Side-chain preferences of a minibinder against a NinX family protein

A methionine on a surface loop is the most distinctive residue of this site on a phage NinX family protein from Pectobacterium. Its flexible, nonpolar side chain lies between two helices of the 87-residue minibinder studied here. All structures are computed, and whether a mutation strengthens or weakens binding is a prediction that no measurement has confirmed.

The target sequence is MKVKTSELRGDALDWATAKAEGLRLAIIDSEAMNITADGRVFHHVRFTEYWDICGPLIEKYWVDLFQEGTDDNFIWYAKTPHLMGESECGETPQIAICRAVVASLLGDEIELPEGLANGLD

The starting binder is SAHVEAAKEILRKAMKDEEALEKVRDRAREVVENLPEDDEEAQKQMMGILAELGKEVGVDFEPLEKDDPDAARIARNAYKFFKMVQQ

The two are predicted to dock like this:
Amino acid sequence: MKVKTSELRGDALDWATAKAEGLRLAIIDSEAMNITADGRVFHHVRFTEYWDICGPLIEKYWVDLFQEGTDDNFIWYAKTPHLMGESECGETPQIAICRAVVASLLGDEIELPEGLANGLD
Amino acid sequence: SAHVEAAKEILRKAMKDEEALEKVRDRAREVVENLPEDDEEAQKQMMGILAELGKEVGVDFEPLEKDDPDAARIARNAYKFFKMVQQ
């Protein structure tokens, strides 16, 4: 199933970010799991939920992180040199960063496993 | 713009093609470390390196006219990219 990178969220965005980072993944019972080099299976890396997981992407990809909006309606934006001045946005800084990294390395559309499409609602 | 989209694709492919990056590495390093003071010359050199990288990754990149509004935008981001990959 092809999905626009700008619409990724939740488990689907975590999966896409892990794929861009070269982590090995499997889908087990509609859940994304990491696979170690020796074949062990663990829960997927939650790039969008924890700063200690997401934060290193900022320096690695030279992420420019900022916010814009009026009054109490702020949106977070992130861009990389890959994006040529274009940005991704998100409700949290982590969402914006992960979308920017995915767009940079995988493009504006990605193929999602069928089990992860439910995480887009 | 078509030029912006081509530039994005060149860099996306280059991140997965170390051999292509190697072929422009010395030229890119020289320009990044000795950026010309003349903005038009700096842009011209960045565009040239990006076009060469495009040939290596199979993406056509037609040089922009110097008065094209995208020229400075692409050159600035190409500069950042080449500086980033030298770390």

The methionine is target M84, which meets the binder's first and fourth helices. Nearby on the target are the rings of Y61, W62, P81 and H82, the nonpolar L83, L105 and L106, and the acidic E86 and D108. The binder has an M84 of its own, so the two are distinguished throughout. Every mutation is in the binder, and each candidate is made from and compared with the best design so far, called the parent.

The first candidate carries R73->M and K83->S, both in the fourth helix. Binder R73 donates a hydrogen bond to the backbone of target M84 and forms a salt bridge with target E86, while binder K83 rests on target W62. The pair is expected to make little difference to binding, and the parent stays. M73 trades the polar contacts for packing against target M84, and S83 still touches W62. Neither positive charge appears essential, although opposing effects could cancel.

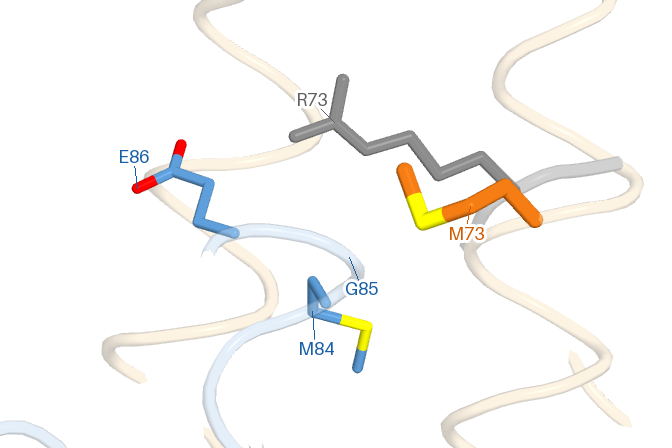
R73->M is shown near target M84, G85 and E86, with the old side chain gray, the new one orange and target residues blue. Throughout, dashed lines are the polar contacts of just the one model drawn; the text counts only contacts that most of the models share.

The second candidate combines N77->Q and M84->Y in the same helix. Binder N77 lies against target M84, and binder M84 sits among target Y61, W62 and H82. These mutations are expected to hurt binding severely and are dropped. No reliable complex emerges, so new contacts cannot be read. A rigid ring may fit the aromatic cluster less well than a pliable methionine, but the longer glutamine could also be responsible.

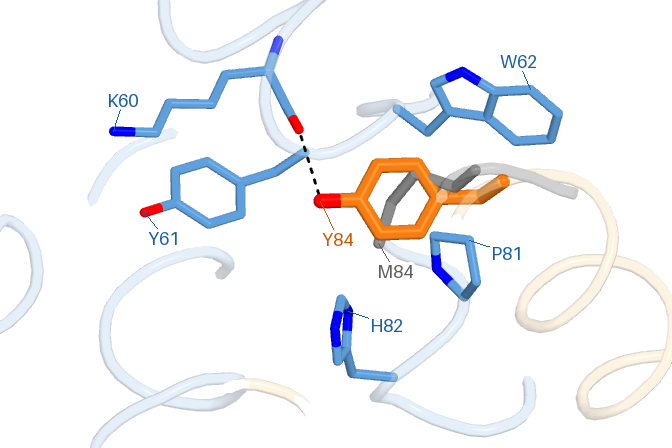
Binder M84->Y is shown with target Y61, W62, P81 and H82.

Next come L11->F, K16->E and R73->Q. Binder L11, in the first helix, touches target H82 and M84, the loop residue K16 hydrogen-bonds to the backbone of target L105, and R73 makes the polar contacts already described. Together they are expected to hurt badly, and the parent is kept. The binder's placement becomes uncertain. Phenylalanine may crowd H82, and glutamate cannot donate the lysine's hydrogen bond.

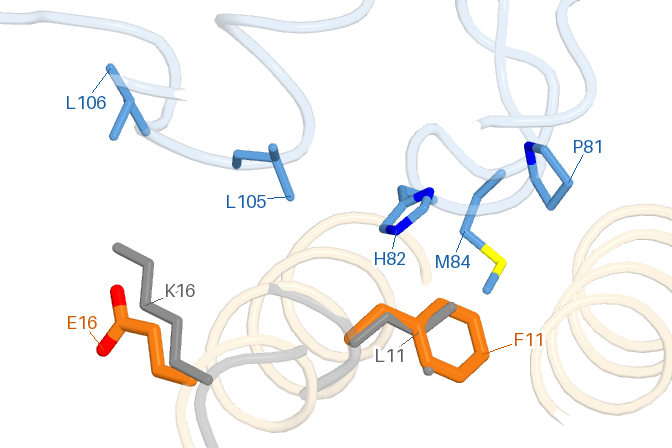
L11->F and K16->E are shown with target H82, M84, L105 and L106.

The fourth candidate has A7->G, L11->Q and R73->A, all at positions that contact target M84, with A7 and L11 packing on it from the first helix. The set is expected to hurt greatly and is discarded. With no dependable pose, the cause is a matter of inference: glycine tends to loosen a helix, and glutamine brings a polar amide beside a nonpolar side chain.

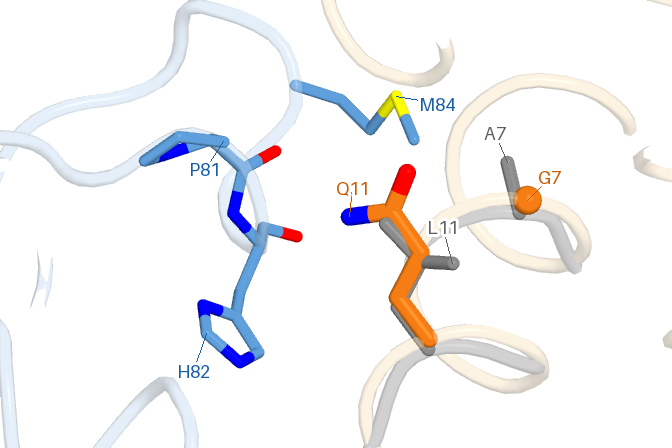
L11->Q and A7->G are overlaid on the parent's pose near target P81, H82 and M84.

Candidate five pairs K16->R with M84->F, altering the binder's hydrogen bond to target L105 and its packing on target Y61, W62 and H82. A large loss is expected, and the parent stands. The complex is again poorly defined. Arginine retains both charge and hydrogen-bond donors, so suspicion falls more on the ring at binder position 84, although neither mutation is tested alone.

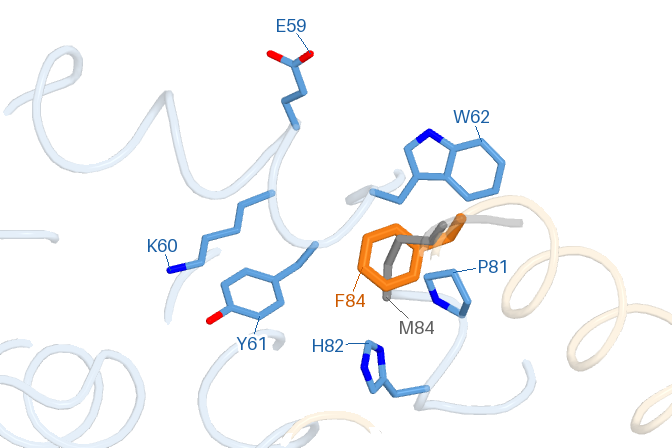
Binder M84->F is shown with target K60, Y61, W62 and H82.

In candidate six, R12->E replaces a first-helix arginine lying across target L105 and L106, and K83->Y replaces the lysine on target W62. This is expected to hurt binding substantially, so neither is kept. No clear binding mode remains. Glutamate shortens the side chain and reverses its charge near an acidic part of the target, while tyrosine may be too bulky beside W62.

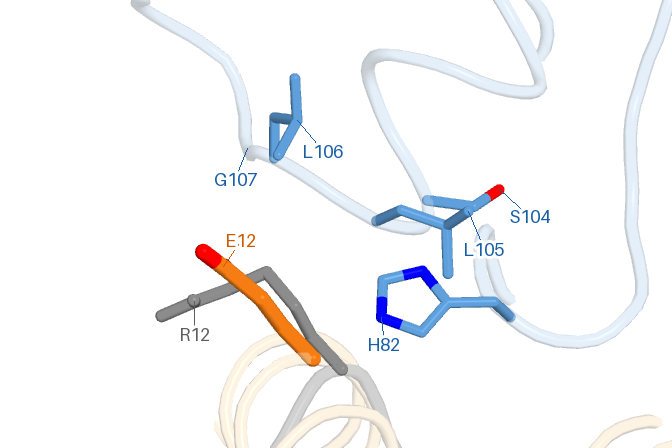
R12->E is shown with target S104, L105, L106 and G107.

Candidate seven introduces H3->N and F81->W. Binder H3 has no lasting contact with the target, whereas F81, in the fourth helix, leans on target H82. The pair is expected to help, and it becomes the parent. N3 remains out of contact, but W81 packs against both target P81 and H82 and hydrogen-bonds to the histidine. Tryptophan offers a broader ring and an NH group that phenylalanine lacks, making it the likelier source of the gain.

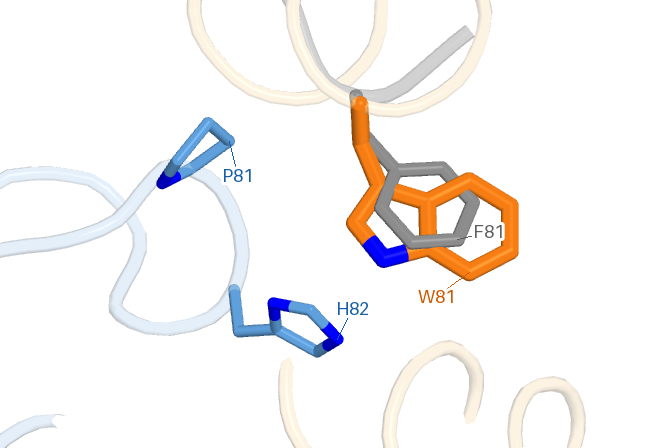
F81->W is shown with target P81 and H82.

The eighth candidate makes E5->D and R12->L in the first helix. Binder E5 sits close to the like charges of target E86 and D108, and R12 now touches target G107 as well as L105 and L106. These mutations are expected to hurt considerably and are set aside. The model finds no convincing complex. Leucine might seem suited to a leucine patch, but it lacks arginine's reach and charge, and aspartate keeps the negative charge while favoring a helix less.

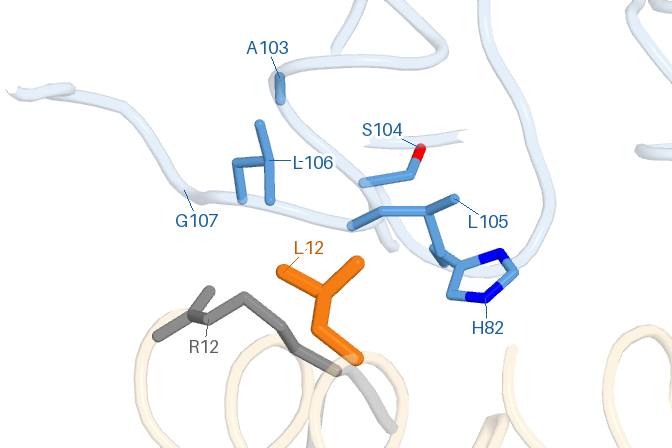
R12->L is overlaid on the parent's pose near target L105, L106 and G107.

Candidate nine carries K8->R and L11->A. Binder K8 lies along target L83 and M84 and forms salt bridges with target E86 and D108, while L11 touches target H82 and M84. The combination is expected to help and is adopted as the parent. R8 keeps the lysine's contacts, and A11 touches only H82. Elsewhere, binder V4 gains packing on target E86, as does binder M84 on target H82. Binder E5 is no longer close to the target's acids, and R73 loses its backbone hydrogen bond. The smaller alanine may let the helix settle differently, though arginine could contribute too.

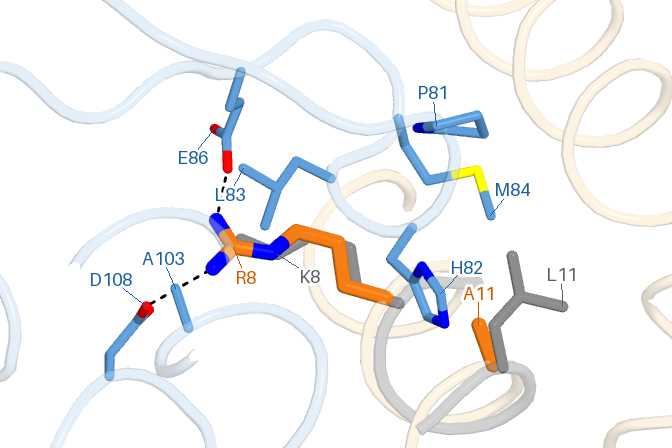
K8->R and L11->A are shown with target H82, L83, M84, E86 and D108.

The tenth candidate changes two residues with no regular target contact, through A14->G in the first helix and K44->A in the third. It is expected to hurt markedly, and the parent is retained. The binder no longer docks reliably, which the contacts do not explain. Glycine may weaken the helix that presents the binding residues.

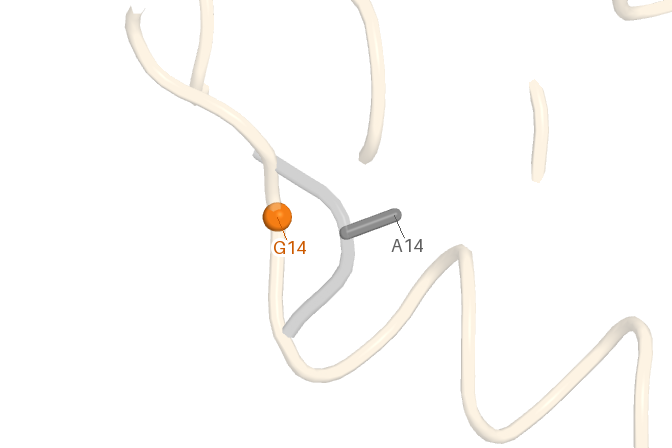
A14->G is overlaid on the parent's pose, with no target residue near enough to draw.

Candidate eleven combines R73->Q and W81->K. In this parent R73 rests on target G85, and W81 packs on target P81 and H82, hydrogen-bonding to the latter. The expected effect is to hurt binding heavily, so both are rejected. No trustworthy pose is obtained. Because position 73 tolerates methionine, the more plausible cause is the exchange of a broad ring for a narrow, charged chain.

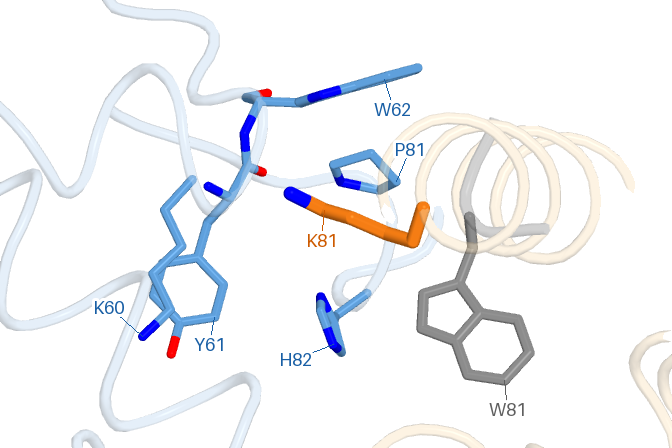
W81->K is overlaid on the parent's pose near target W62, P81 and H82.

Candidate twelve has A7->W and N77->Q, enlarging two binder residues that pack on target M84. This is expected to hurt a great deal and goes no further. The resulting complex is too uncertain to interpret, but either side chain, especially tryptophan, could fill space that the target methionine needs.

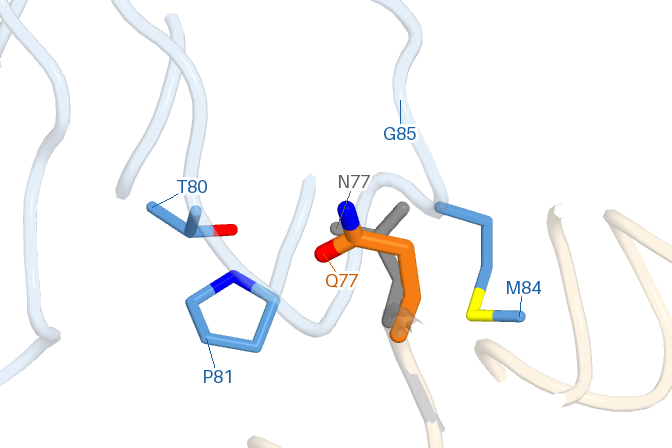
N77->Q is shown with target T80, P81, M84 and G85.

In candidate thirteen, R12->K alters the contact with target L105, L106 and G107, and I74->K replaces a fourth-helix residue that only grazes target M84. Binding is expected to suffer sharply, and the parent remains. The docking is unresolved. Lysine preserves the charge at position 12 but lacks arginine's flat tip, and a charge at position 74 may disturb the binder's own packing.

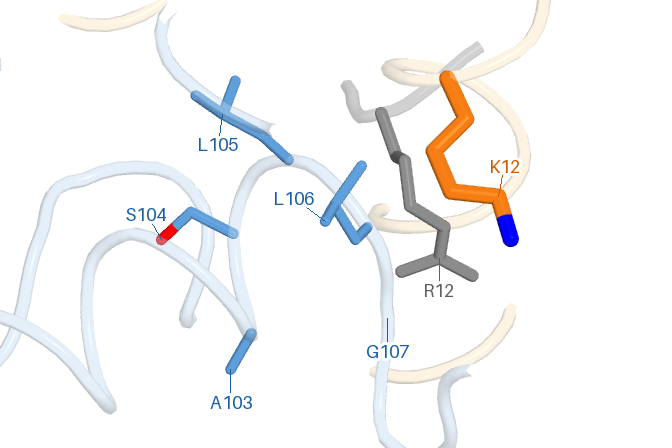
R12->K is shown with target S104, L105, L106 and G107.

Candidate fourteen brings together R8->Y, R12->H and A78->L. Binder R8 packs on target L83 and M84 and pairs with target E86 and D108, R12 covers the target's leucine patch, and A78 just brushes target M84. The three are expected to hurt severely and are not carried forward. No credible interface is available to inspect. Tyrosine cannot form the salt bridges, histidine has less reach than arginine, and leucine adds bulk near the methionine.

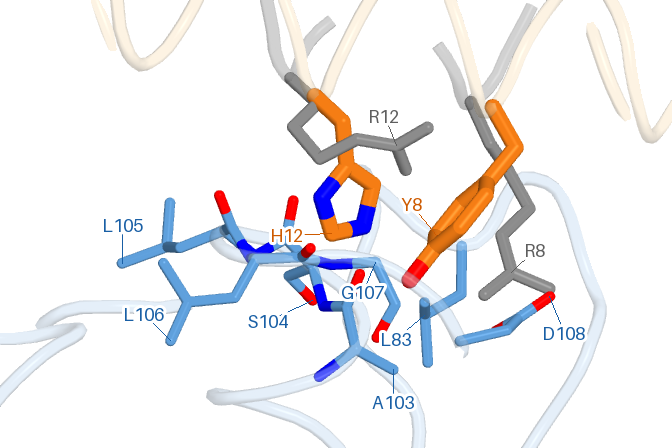
R8->Y and R12->H are overlaid on the parent's pose near target L83, L105, L106 and D108.

Candidate fifteen contains V4->L, R12->D and I74->F. Binder V4 touches target E86, R12 lies on target L105 through G107, and I74 is at the fringe of target M84. These too are expected to hurt greatly, leaving the parent in place. The pose is indeterminate. A short, acidic aspartate seems a poor cover for leucines, although the two larger nonpolar residues may also interfere.

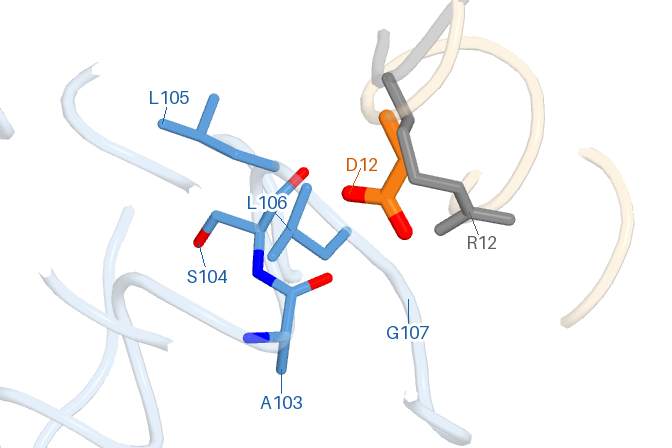
R12->D is overlaid on the parent's pose near target L105, L106 and G107.

Candidate sixteen makes R8->K, M15->Y and D68->N. Binder R8 bridges to target E86 and D108 while packing on target L83 and M84. Of the two loop residues, M15 now touches only target L105, and D68 has no persistent target contact. The set is expected to help, and it becomes the parent. K8 keeps the arginine's contacts, N68 stays out of contact, and Y15 reaches target Y61 and H82 as well as L105. Binder R73 regains its hydrogen bond to the backbone of target M84, while E5 is again near the target's acids. The tyrosine ring, joining the leucine patch to the aromatic cluster, is the most plausible contributor, though it is not isolated.

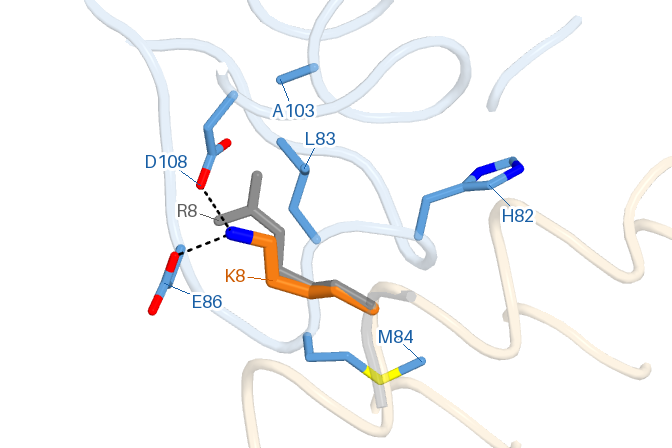
R8->K is shown with target L83, M84, E86 and D108.

Candidate seventeen carries N3->D, N77->G and W81->F. Binder N3 makes no sustained target contact, N77 packs on target M84, and W81 engages target P81 and H82. The mutations are expected to hurt badly and are discarded. No well-defined complex results. Phenylalanine gives up the hydrogen bond, but the starting binder docks with it, so the loss probably also involves another change, most plausibly glycine, which removes packing and may loosen the helix.

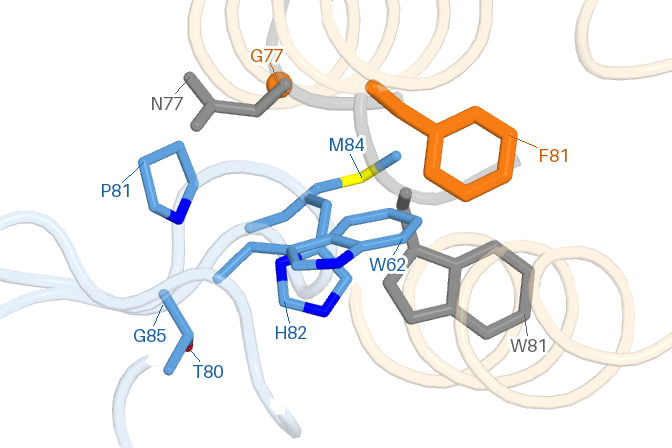
N77->G and W81->F are shown with target P81, H82, M84 and G85.

The best design overall is candidate sixteen, which is predicted to bind far better than the start and has a confidently modelled interface. It carries H3->N, L11->A, M15->Y, D68->N and F81->W, with position 8 back at lysine.

Its sequence is SANVEAAKEIARKAYKDEEALEKVRDRAREVVENLPEDDEEAQKQMMGILAELGKEVGVDFEPLEKDNPDAARIARNAYKWFKMVQQ

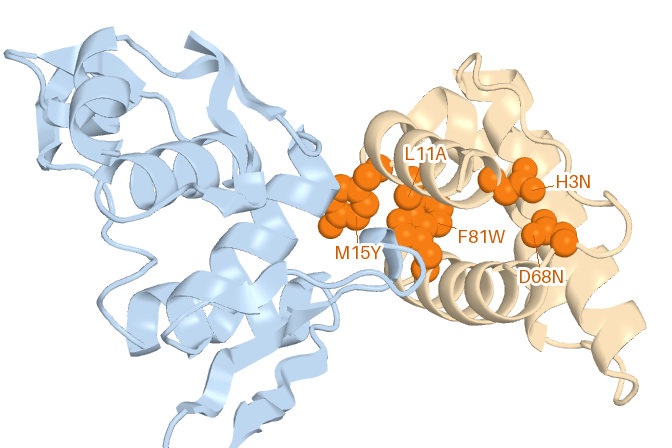
The final complex is shown with the target pale blue, the binder pale orange and side chains that differ from the start as orange spheres.

The predictions favor a binder that surrounds target H82 and fits closely around target M84, with the caveat that every mutation is tested in combination. Around the histidine, they favor tryptophan at binder position 81 for packing and a hydrogen bond, tyrosine at 15 to span target Y61, H82 and L105, and a small alanine at 11. A flexible methionine at binder position 84 suits target Y61 and W62, while the compact binder residues A7 and N77 leave room for the target's methionine. Position 8 favors a long positive side chain, lysine or arginine, that can lie along target L83 and M84 and reach E86 and D108. Position 12 favors arginine over the target's leucines, since every candidate replacing it, even with lysine, is expected to hurt.

Binder positions 73 and 83 appear more forgiving, accepting methionine and serine together. The predictions argue against rings at binder position 84, extra bulk beside the target's methionine, loss of the positive charge at 8 or the ring at 81, and glycine within the two contacting helices.